Editing a minibinder against DOPA 4,5-dioxygenase

The surface this binder covers on DOPA 4,5-dioxygenase, from the Dikarya fungi, is mostly loop. One stretch offers an arginine followed by small residues and prolines. Another, near the C terminus, runs from a nonpolar segment into a short helix bearing a glutamate and a phenylalanine.

Target sequence: MSYRKYTHLDPLPTTFDTSSTLPEGTNPDGKSLANDQTRASQSPWYEKYDQPFLTNGSRSDNVFDFHIYYNLGSKTQVEHAKKLHERIRREFPELRLYKIWDRAVGPHPIAMFEVNVFTPVQVGALLGFLVAYRGPLSVLVHPNTSDALRDHTERATWMGTPIPLITEFLEADH

Starting binder, 66 residues: MSIEDYQDAPKRKKIVKKYLKRMYKEKGLEFDEEDFESKSKLMSLEDADDYSAFLDYYLSKYFAEN

Predicted starting complex, target first:
Amino acid sequence: MSYRKYTHLDPLPTTFDTSSTLPEGTNPDGKSLANDQTRASQSPWYEKYDQPFLTNGSRSDNVFDFHIYYNLGSKTQVEHAKKLHERIRREFPELRLYKIWDRAVGPHPIAMFEVNVFTPVQVGALLGFLVAYRGPLSVLVHPNTSDALRDHTERATWMGTPIPLITEFLEADH
Amino acid sequence: MSIEDYQDAPKRKKIVKKYLKRMYKEKGLEFDEEDFESKSKLMSLEDADDYSAFLDYYLSKYFAEN
């Protein structure tokens, strides 16, 4: 398998402002490290994602996709998936949500539904909601970049038991 | 990403075979290619329900061997 082991790490940025020394002490709790509060306080990562997490060449305004999987043979999971799907539509009307698939589609080998998110705040909010309420359902969180195979493999995050994706559909030479 | 592009039955069979061989190898399971060829001839991989049942058969064995 050509993608089976990725030994390459994306390096941290090689340029970084180190003109100030990090504080050496802890906060008043005696455990967490004190940080420099005099710097410009806002990381651009709070506002929006940038390369490589923006896809190119499609309707790629969504920065992450969430896929919520369910076992079609489980009455309990089917009912939970339907309730969760409706609740997400009601709780987060600003997110792009697709119909519930009751079959395999693309690289997804079992039933699932997809939710698209567009901002760091939305990623955090939906993640927290799913931590609380996904129940027994596995969730894939993957970015959208120009490398779909990496997005669904080494850049993917799972809640619950990972589902073995048909990543062969994402290989460039097919 | 267009999901419809993956519904072509000849490409689907080739890709799914490669996928299942990979998954079984990772679990140390033997992949029975003769059984795969027989089942893929008996079921329509263009029919979404048959295709999903086909995948479920092989994935059930995969998850059972945890």

The binder's first helix sets Tyr19 and Arg22 against target residues Pro164 to Glu168. Its third helix runs from target Arg103 past Pro109 to Pro164, and its N-terminal loop places Tyr6 against target Gly106 and Phe169. All structures and binding outcomes here come from prediction, and none is measured. Each design edits the reference, meaning the best binder so far.

1. Does changing tyrosine 6 to valine, tyrosine 19 to phenylalanine, arginine 22 to methionine and alanine 48 to glutamate strengthen or weaken the complex? It greatly weakens the predicted complex, and no reliable pose emerges. In the reference, binder Tyr19 hydrogen-bonds to the backbone of target Pro164, and binder Arg22 forms a salt bridge with target Glu168. Phenylalanine lacks the hydroxyl and methionine the charge, which may contribute.

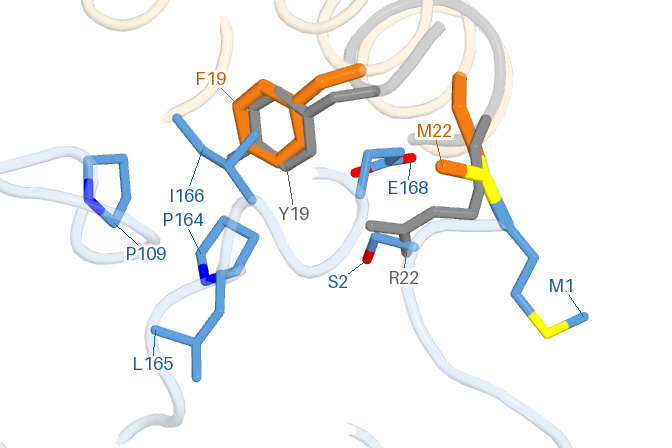
Tyrosine 19 to phenylalanine and arginine 22 to methionine, with old side chains gray, new ones orange, and target residues, including Pro164 and Glu168, blue. The close-ups each come from a single predicted structure, whose polar contacts are dashed; only those that persist from model to model count as bonds in the text.

2. How is binding affected by tyrosine 6 to isoleucine, tyrosine 19 to arginine, arginine 22 to leucine and leucine 59 to threonine? Very negatively, the prediction says, leaving the binder's placement uncertain. Binder Tyr19 ordinarily lies against target Pro164, Leu165 and Ile166, a nonpolar stretch that probably suits a ring better than a charge.

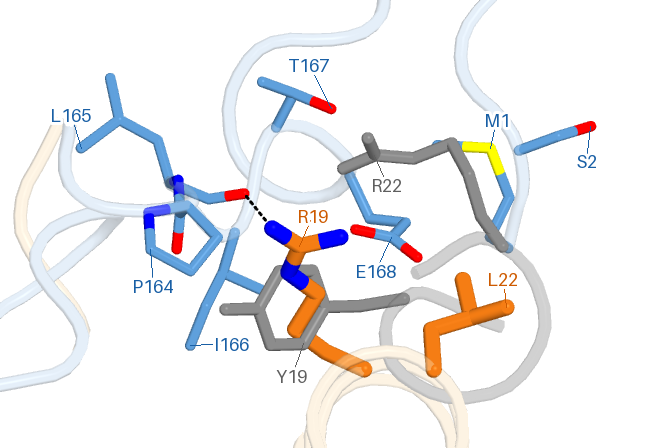
Tyrosine 19 to arginine and arginine 22 to leucine, with target Pro164 through Glu168.

3. Is binding better after isoleucine 15 to tyrosine, tyrosine 19 to tryptophan, arginine 22 to methionine and serine 52 to glutamate, or not? It is predicted to be far worse, with no dependable pose. The reference's small Ser52 hydrogen-bonds to the backbone of target Ala104, where glutamate may not fit, though any of the edits could be responsible.

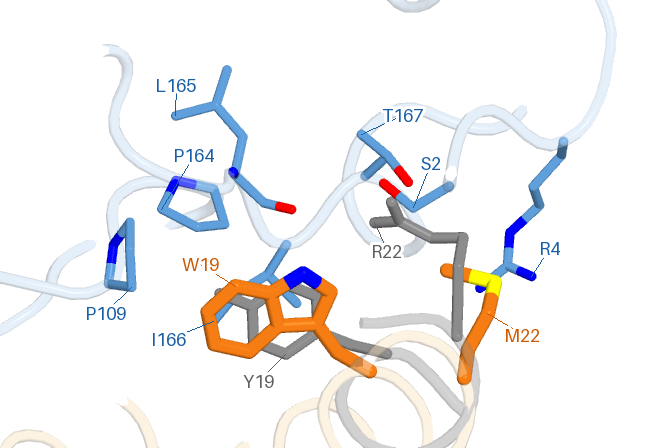
Tyrosine 19 to tryptophan and arginine 22 to methionine, with target Pro164 through Thr167.

4. Do tyrosine 19 to methionine, arginine 22 to phenylalanine, aspartate 49 to glutamine and phenylalanine 63 to tryptophan bring stronger binding than the reference's? No, modelled binding weakens sharply, and the pose is unresolved. The new side chains at 19 and 22 cannot donate the old hydrogen bonds to the target backbone at Pro164 and Leu165, a plausible cost.

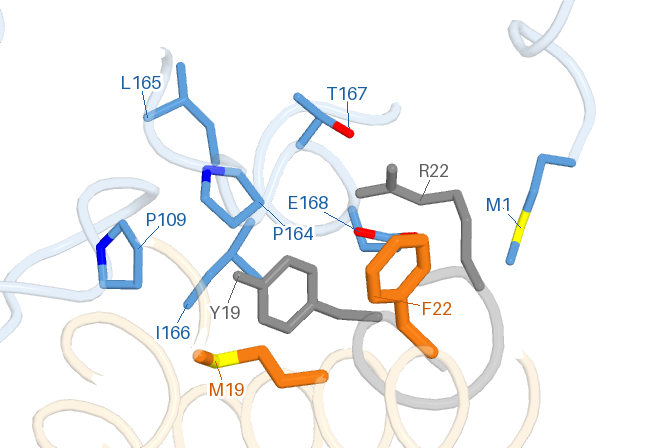
Tyrosine 19 to methionine and arginine 22 to phenylalanine, laid onto the reference pose, with target Pro164 through Glu168.

5. Would alanine 9 to threonine, methionine 23 to glutamine, serine 40 to valine and alanine 48 to proline loosen or tighten the binder's grip? They greatly loosen the predicted grip. In the reference, Met23 touches target Pro164 and Ala48 touches target Arg103, while the other two positions make no lasting contact. Without a trustworthy new pose, the contacts cannot explain the loss.

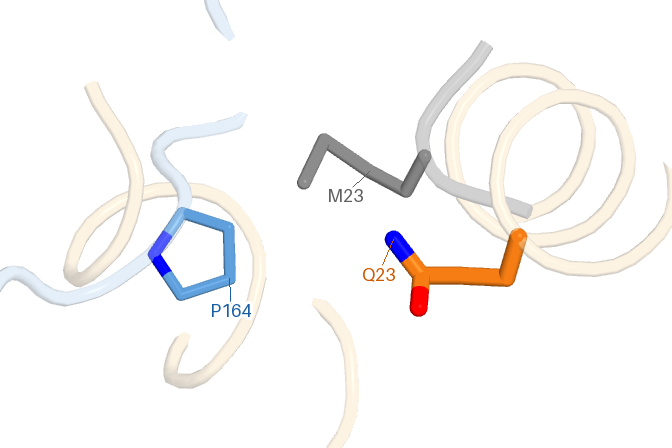
Methionine 23 to glutamine, laid onto the reference pose, with target Pro164.

6. How does a design with isoleucine 3 to leucine, isoleucine 15 to lysine, arginine 22 to leucine and glutamate 26 to tyrosine compare with the reference in affinity? Its predicted affinity falls far short, and its placement is unclear. Lysine brings charge to where binder Ile15 meets target Phe169, and leucine cannot keep binder Arg22's hydrogen bonds to target Tyr3 and Thr167. Either might matter.

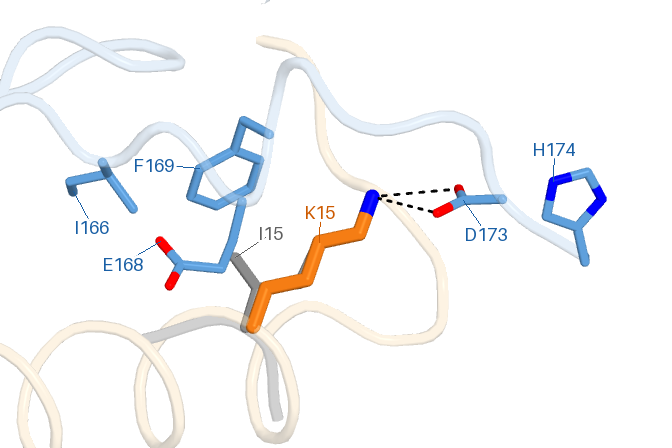
Isoleucine 15 to lysine, with target Glu168, Phe169 and His174.

7. Do lysine 18 to arginine and tyrosine 51 to valine strengthen or weaken the complex? They weaken the modelled complex. Binder Arg18 preserves the salt bridge to target Glu171, but Val51 loses the tyrosine's contact with target Ala104, making the shorter side chain the likelier cause. The pose also shifts, and target Arg103 leaves binder Ala48 and pairs with binder Asp49.

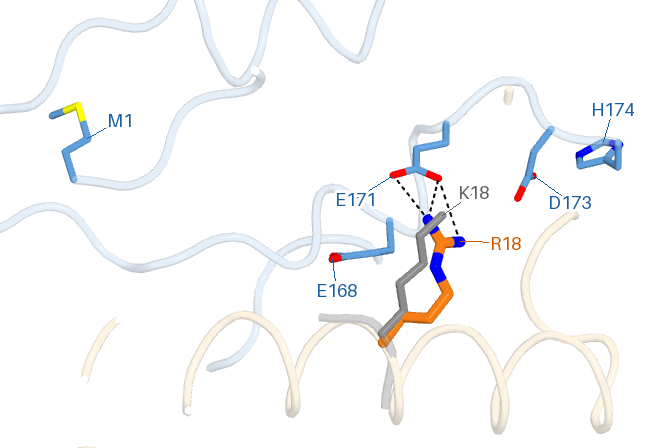
Lysine 18 to arginine, with target Glu168 and Glu171.

8. How is binding affected by tyrosine 6 to phenylalanine, arginine 22 to tryptophan, leucine 55 to tyrosine and leucine 59 to phenylalanine? Predicted binding suffers badly, and no convincing pose remains. Both reference leucines rest on target Pro109, where larger rings may crowd the interface. Tryptophan also cannot replace the salt bridge to target Glu168.

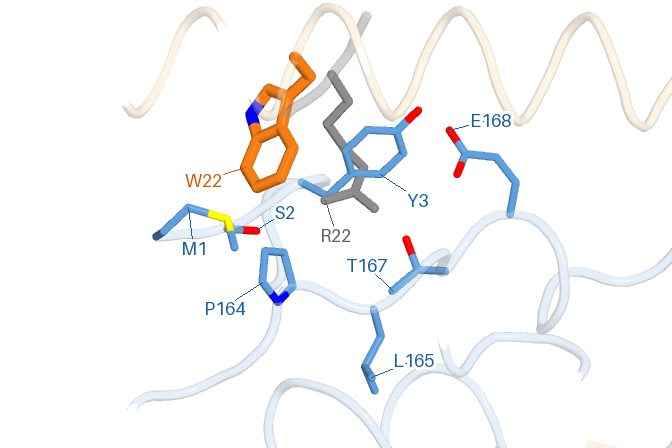
Arginine 22 to tryptophan, with target Tyr3, Leu165, Thr167 and Glu168.

9. Is binding better after alanine 48 to aspartate and aspartate 49 to tyrosine, or not? Better, yes, by prediction. Binder Asp48 adds a salt bridge to target Arg103, which alanine only touches. Binder Tyr49 lies against target Asp102 and Arg103 and hydrogen-bonds to both, where aspartate has no steady partner. Moving the negative charge and adding a ring seems to suit this charged pair, though neither edit is tested alone. Elsewhere, binder Met1 meets target Phe169 and binder Ile3 eases off target Val105. Both edits carry forward in the new reference.

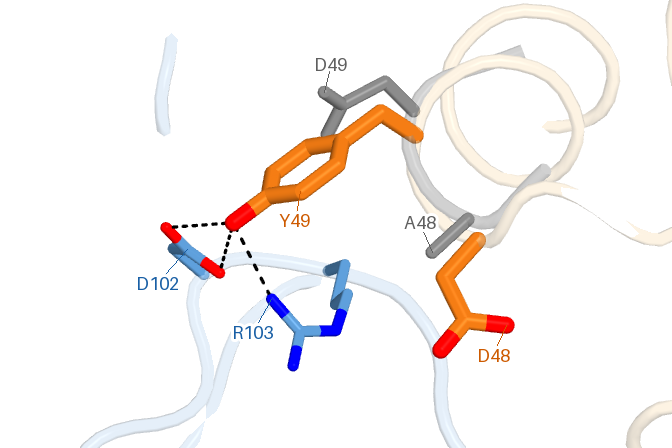
Alanine 48 to aspartate and aspartate 49 to tyrosine, with target Asp102 and Arg103.

10. Do glutamate 26 to aspartate and phenylalanine 63 to asparagine bring stronger binding than the reference's? No, computed binding weakens. Binder Asp26 makes firmer contact with target Ser2, but Asn63 gives up the ring's contact with target Pro164, and binder Tyr49 loses its hydrogen bond to target Arg103. These losses may outweigh new contacts with target Trp101 and Pro107.

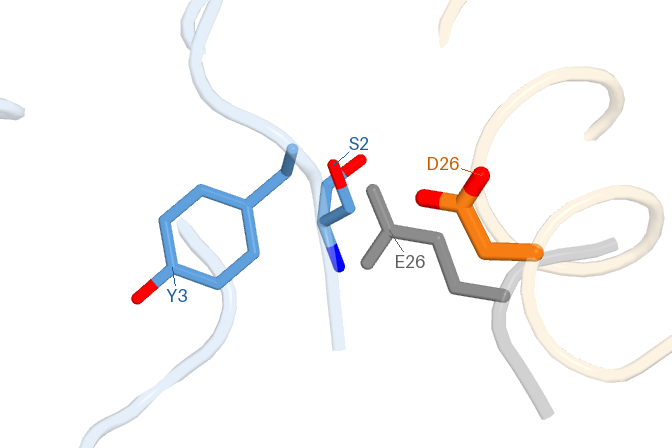
Glutamate 26 to aspartate, with target Ser2 and Tyr3.

11. Do methionine 1 to proline and isoleucine 3 to tyrosine strengthen or weaken the complex? Neither, as predicted binding is about the same. Where binder Ile3 only grazes target Val105, tyrosine nestles among target Trp101, Val105, Gly106 and His108 and hydrogen-bonds to Glu114. Proline loses methionine's contact with target Phe169, perhaps offsetting that gain. The reference stays.

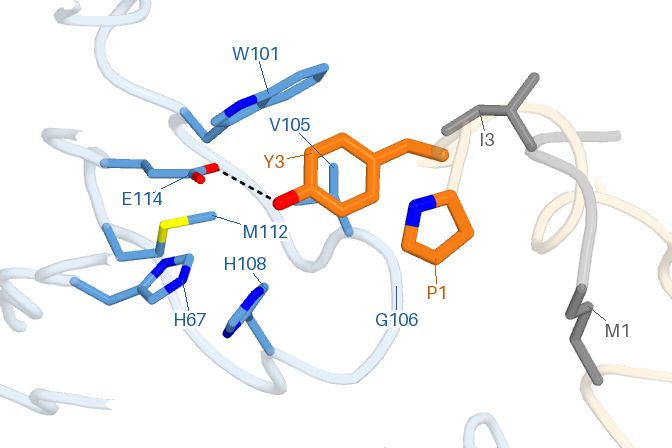
Methionine 1 to proline and isoleucine 3 to tyrosine, with target Trp101, His108 and Glu114.

12. How is binding affected by glutamate 26 to aspartate, aspartate 48 to threonine, tyrosine 51 to isoleucine and leucine 59 to valine? Very negatively, in the prediction. Binder Thr48 loses the salt bridge to target Arg103, Ile51 leaves target Ala104, and the unedited Tyr49 parts from target Asp102. Binder Val59 trades target Pro109 for Ile110. A general retreat from this loop probably explains the drop.

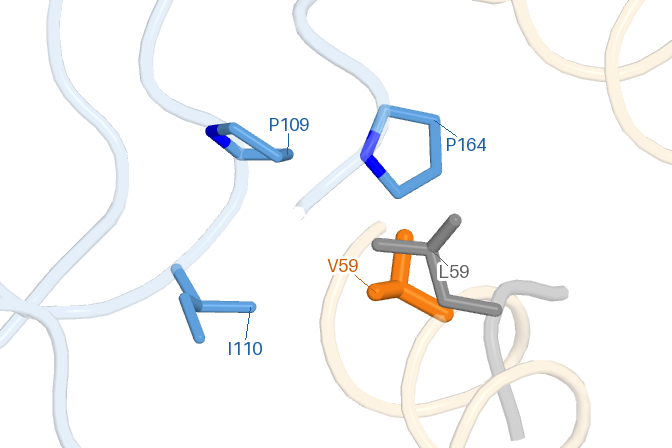
Leucine 59 to valine, with target Pro109, Ile110 and Pro164.

13. Is binding better after tyrosine 6 to phenylalanine, methionine 23 to tyrosine, lysine 41 to serine and aspartate 48 to proline, or not? It is expected to be worse. Binder positions 6 and 23 keep their partners, and 41 stays off the interface. Binder Pro48 still touches target Arg103 but cannot pair with its charge, the most apparent reason.

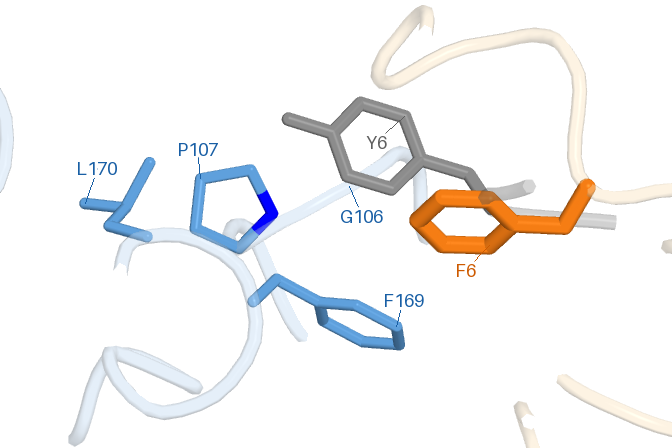
Tyrosine 6 to phenylalanine, with target Gly106 and Phe169.

14. Do tyrosine 49 to phenylalanine and tyrosine 51 to phenylalanine bring stronger binding than the reference's? No, predicted binding weakens. Both rings keep their neighbours, but binder Phe49 cannot hydrogen-bond to target Asp102 and Arg103. Only hydroxyls are removed, so at least one appears useful, and the contacts point to position 49.

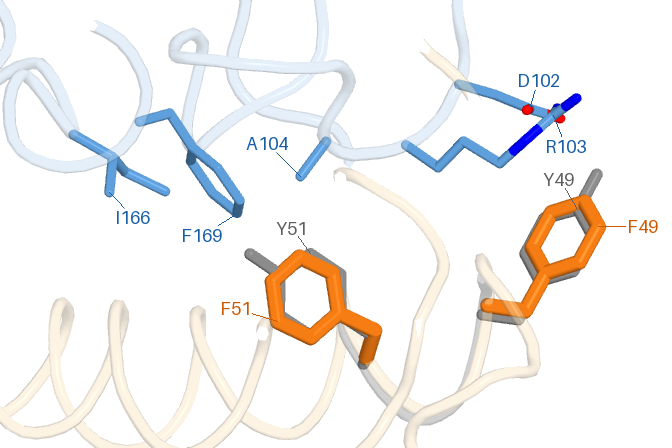
Tyrosines 49 and 51 to phenylalanine, with target Asp102, Arg103 and Ala104.

15. Would methionine 23 to arginine, leucine 45 to tyrosine, tyrosine 49 to serine and leucine 59 to valine loosen or tighten the grip? They loosen the modelled grip severely. Binder Ser49 has a hydroxyl but seems too short to reach target Asp102 and Arg103, and binder Tyr51 slips off target Ala104. Positions 23 and 59 keep their contacts, while 45 still has no steady partner.

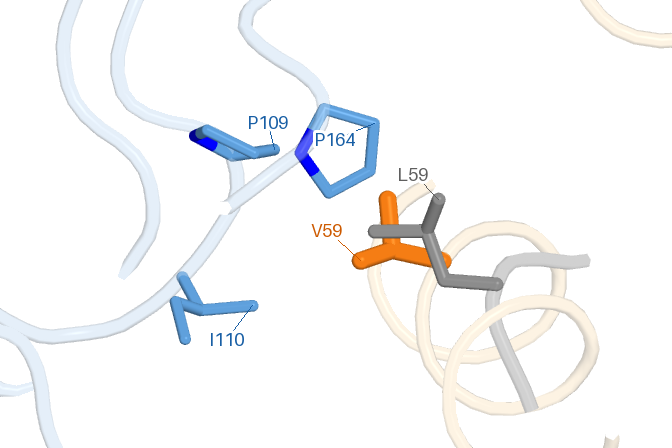
Leucine 59 to valine, with target Pro109, Ile110 and Pro164.

16. How does a design with tyrosine 6 to glutamine and tyrosine 51 to leucine compare with the reference in affinity? It falls far short in computed affinity. Binder Gln6 loses target Gly106 and only brushes Phe169, while binder Leu51 loses target Ala104. Binder Tyr49's hydrogen bond to target Arg103 also goes. Broad rings may cover these small target residues better than either replacement.

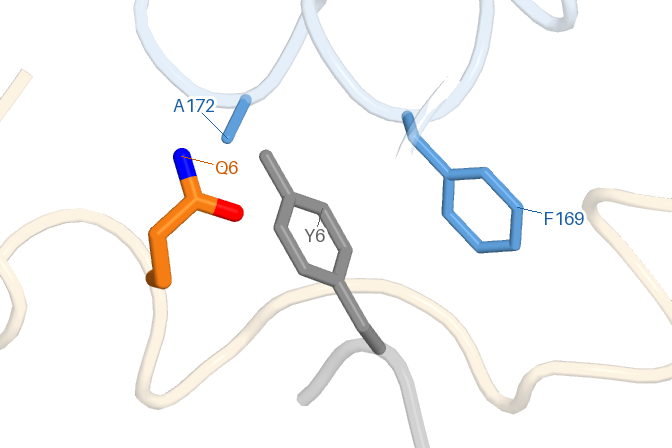
Tyrosine 6 to glutamine, the old binder laid onto the new pose, with target Phe169 and Ala172.

17. Do methionine 1 to proline, isoleucine 3 to tyrosine, lysine 11 to arginine and isoleucine 15 to valine strengthen or weaken the complex? They strengthen the predicted complex. Binder Tyr3 makes the contacts seen in design 11, now also touching target Met112 and hydrogen-bonding to target His108. Where binder Lys11 only skims target Asp173, arginine lies against target Phe169 and hydrogen-bonds to its backbone. Binder Val15 keeps isoleucine's partners. Since the first two edits alone change little, the gain seems to need one or both of the others, plausibly arginine's longer reach. All four carry forward.

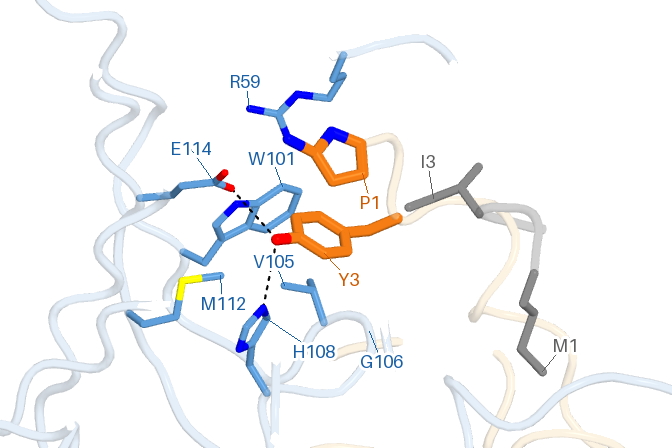
Methionine 1 to proline and isoleucine 3 to tyrosine, with target Trp101, His108, Met112 and Glu114.

18. How is binding affected by arginine 22 to tyrosine and aspartate 48 to threonine? Predicted binding falls steeply, with no credible pose. The edits remove the charges that pair with target Glu168 and Arg103, respectively. Design 12 retains a pose with binder Thr48, which suggests that losing the arginine adds to the damage.

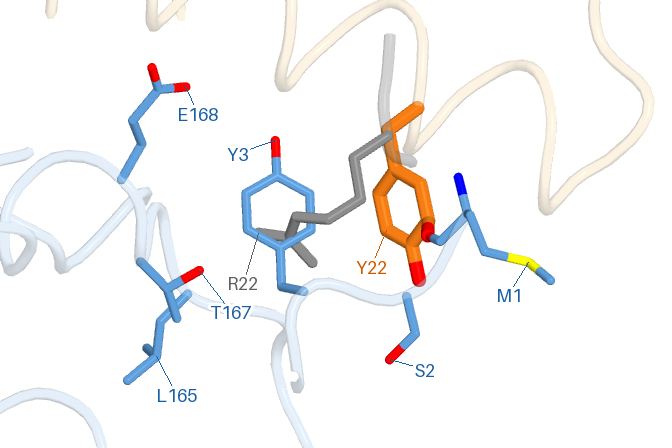
Arginine 22 to tyrosine, with target Leu165, Thr167 and Glu168.

The best binder overall is design 17, which includes the edits of design 9 and is predicted to bind far better than the start.

Final sequence: PSYEDYQDAPRRKKVVKKYLKRMYKEKGLEFDEEDFESKSKLMSLEDDYDYSAFLDYYLSKYFAEN

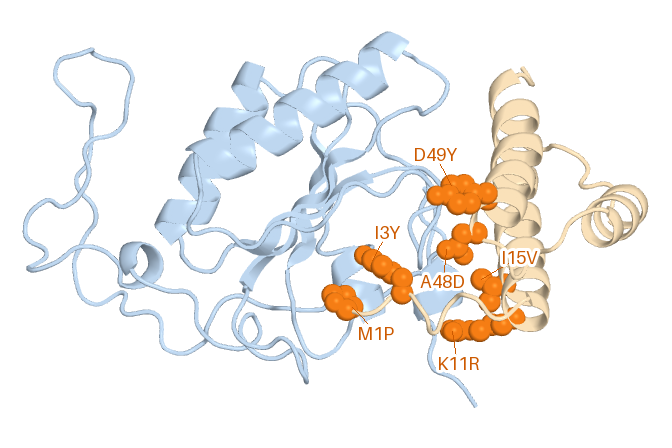
The whole final complex, target pale blue and binder pale orange, with side chains that differ from the start as orange spheres.

The predictions favor a binder that holds both stretches of this surface. Along target Pro164 to Glu171, they favor binder Tyr19 and Arg22 for backbone hydrogen bonds, with Arg22 and Lys18 pairing with the target's glutamates. Every design replacing Tyr19 or Arg22 loses a reliable pose, although neither is edited alone. Binder Arg11, Val15 and an aromatic ring at 6 surround target Phe169, while nonpolar Met23 and Phe63 cover target Pro164.

Around target Arg103, they favor an acid at binder position 48, tyrosines at 49 and 51, and probably a small polar residue at 52. Binder Tyr3 reaches target His108 and Glu114, but comes with a predicted gain only alongside Arg11 and Val15. Judging from combined edits, the changes to avoid are removing the charge at binder position 22 or 48, replacing the rings at 6, 19, 49, 51 or 63 with nonaromatic side chains, and stripping hydroxyls that hydrogen-bond to the target.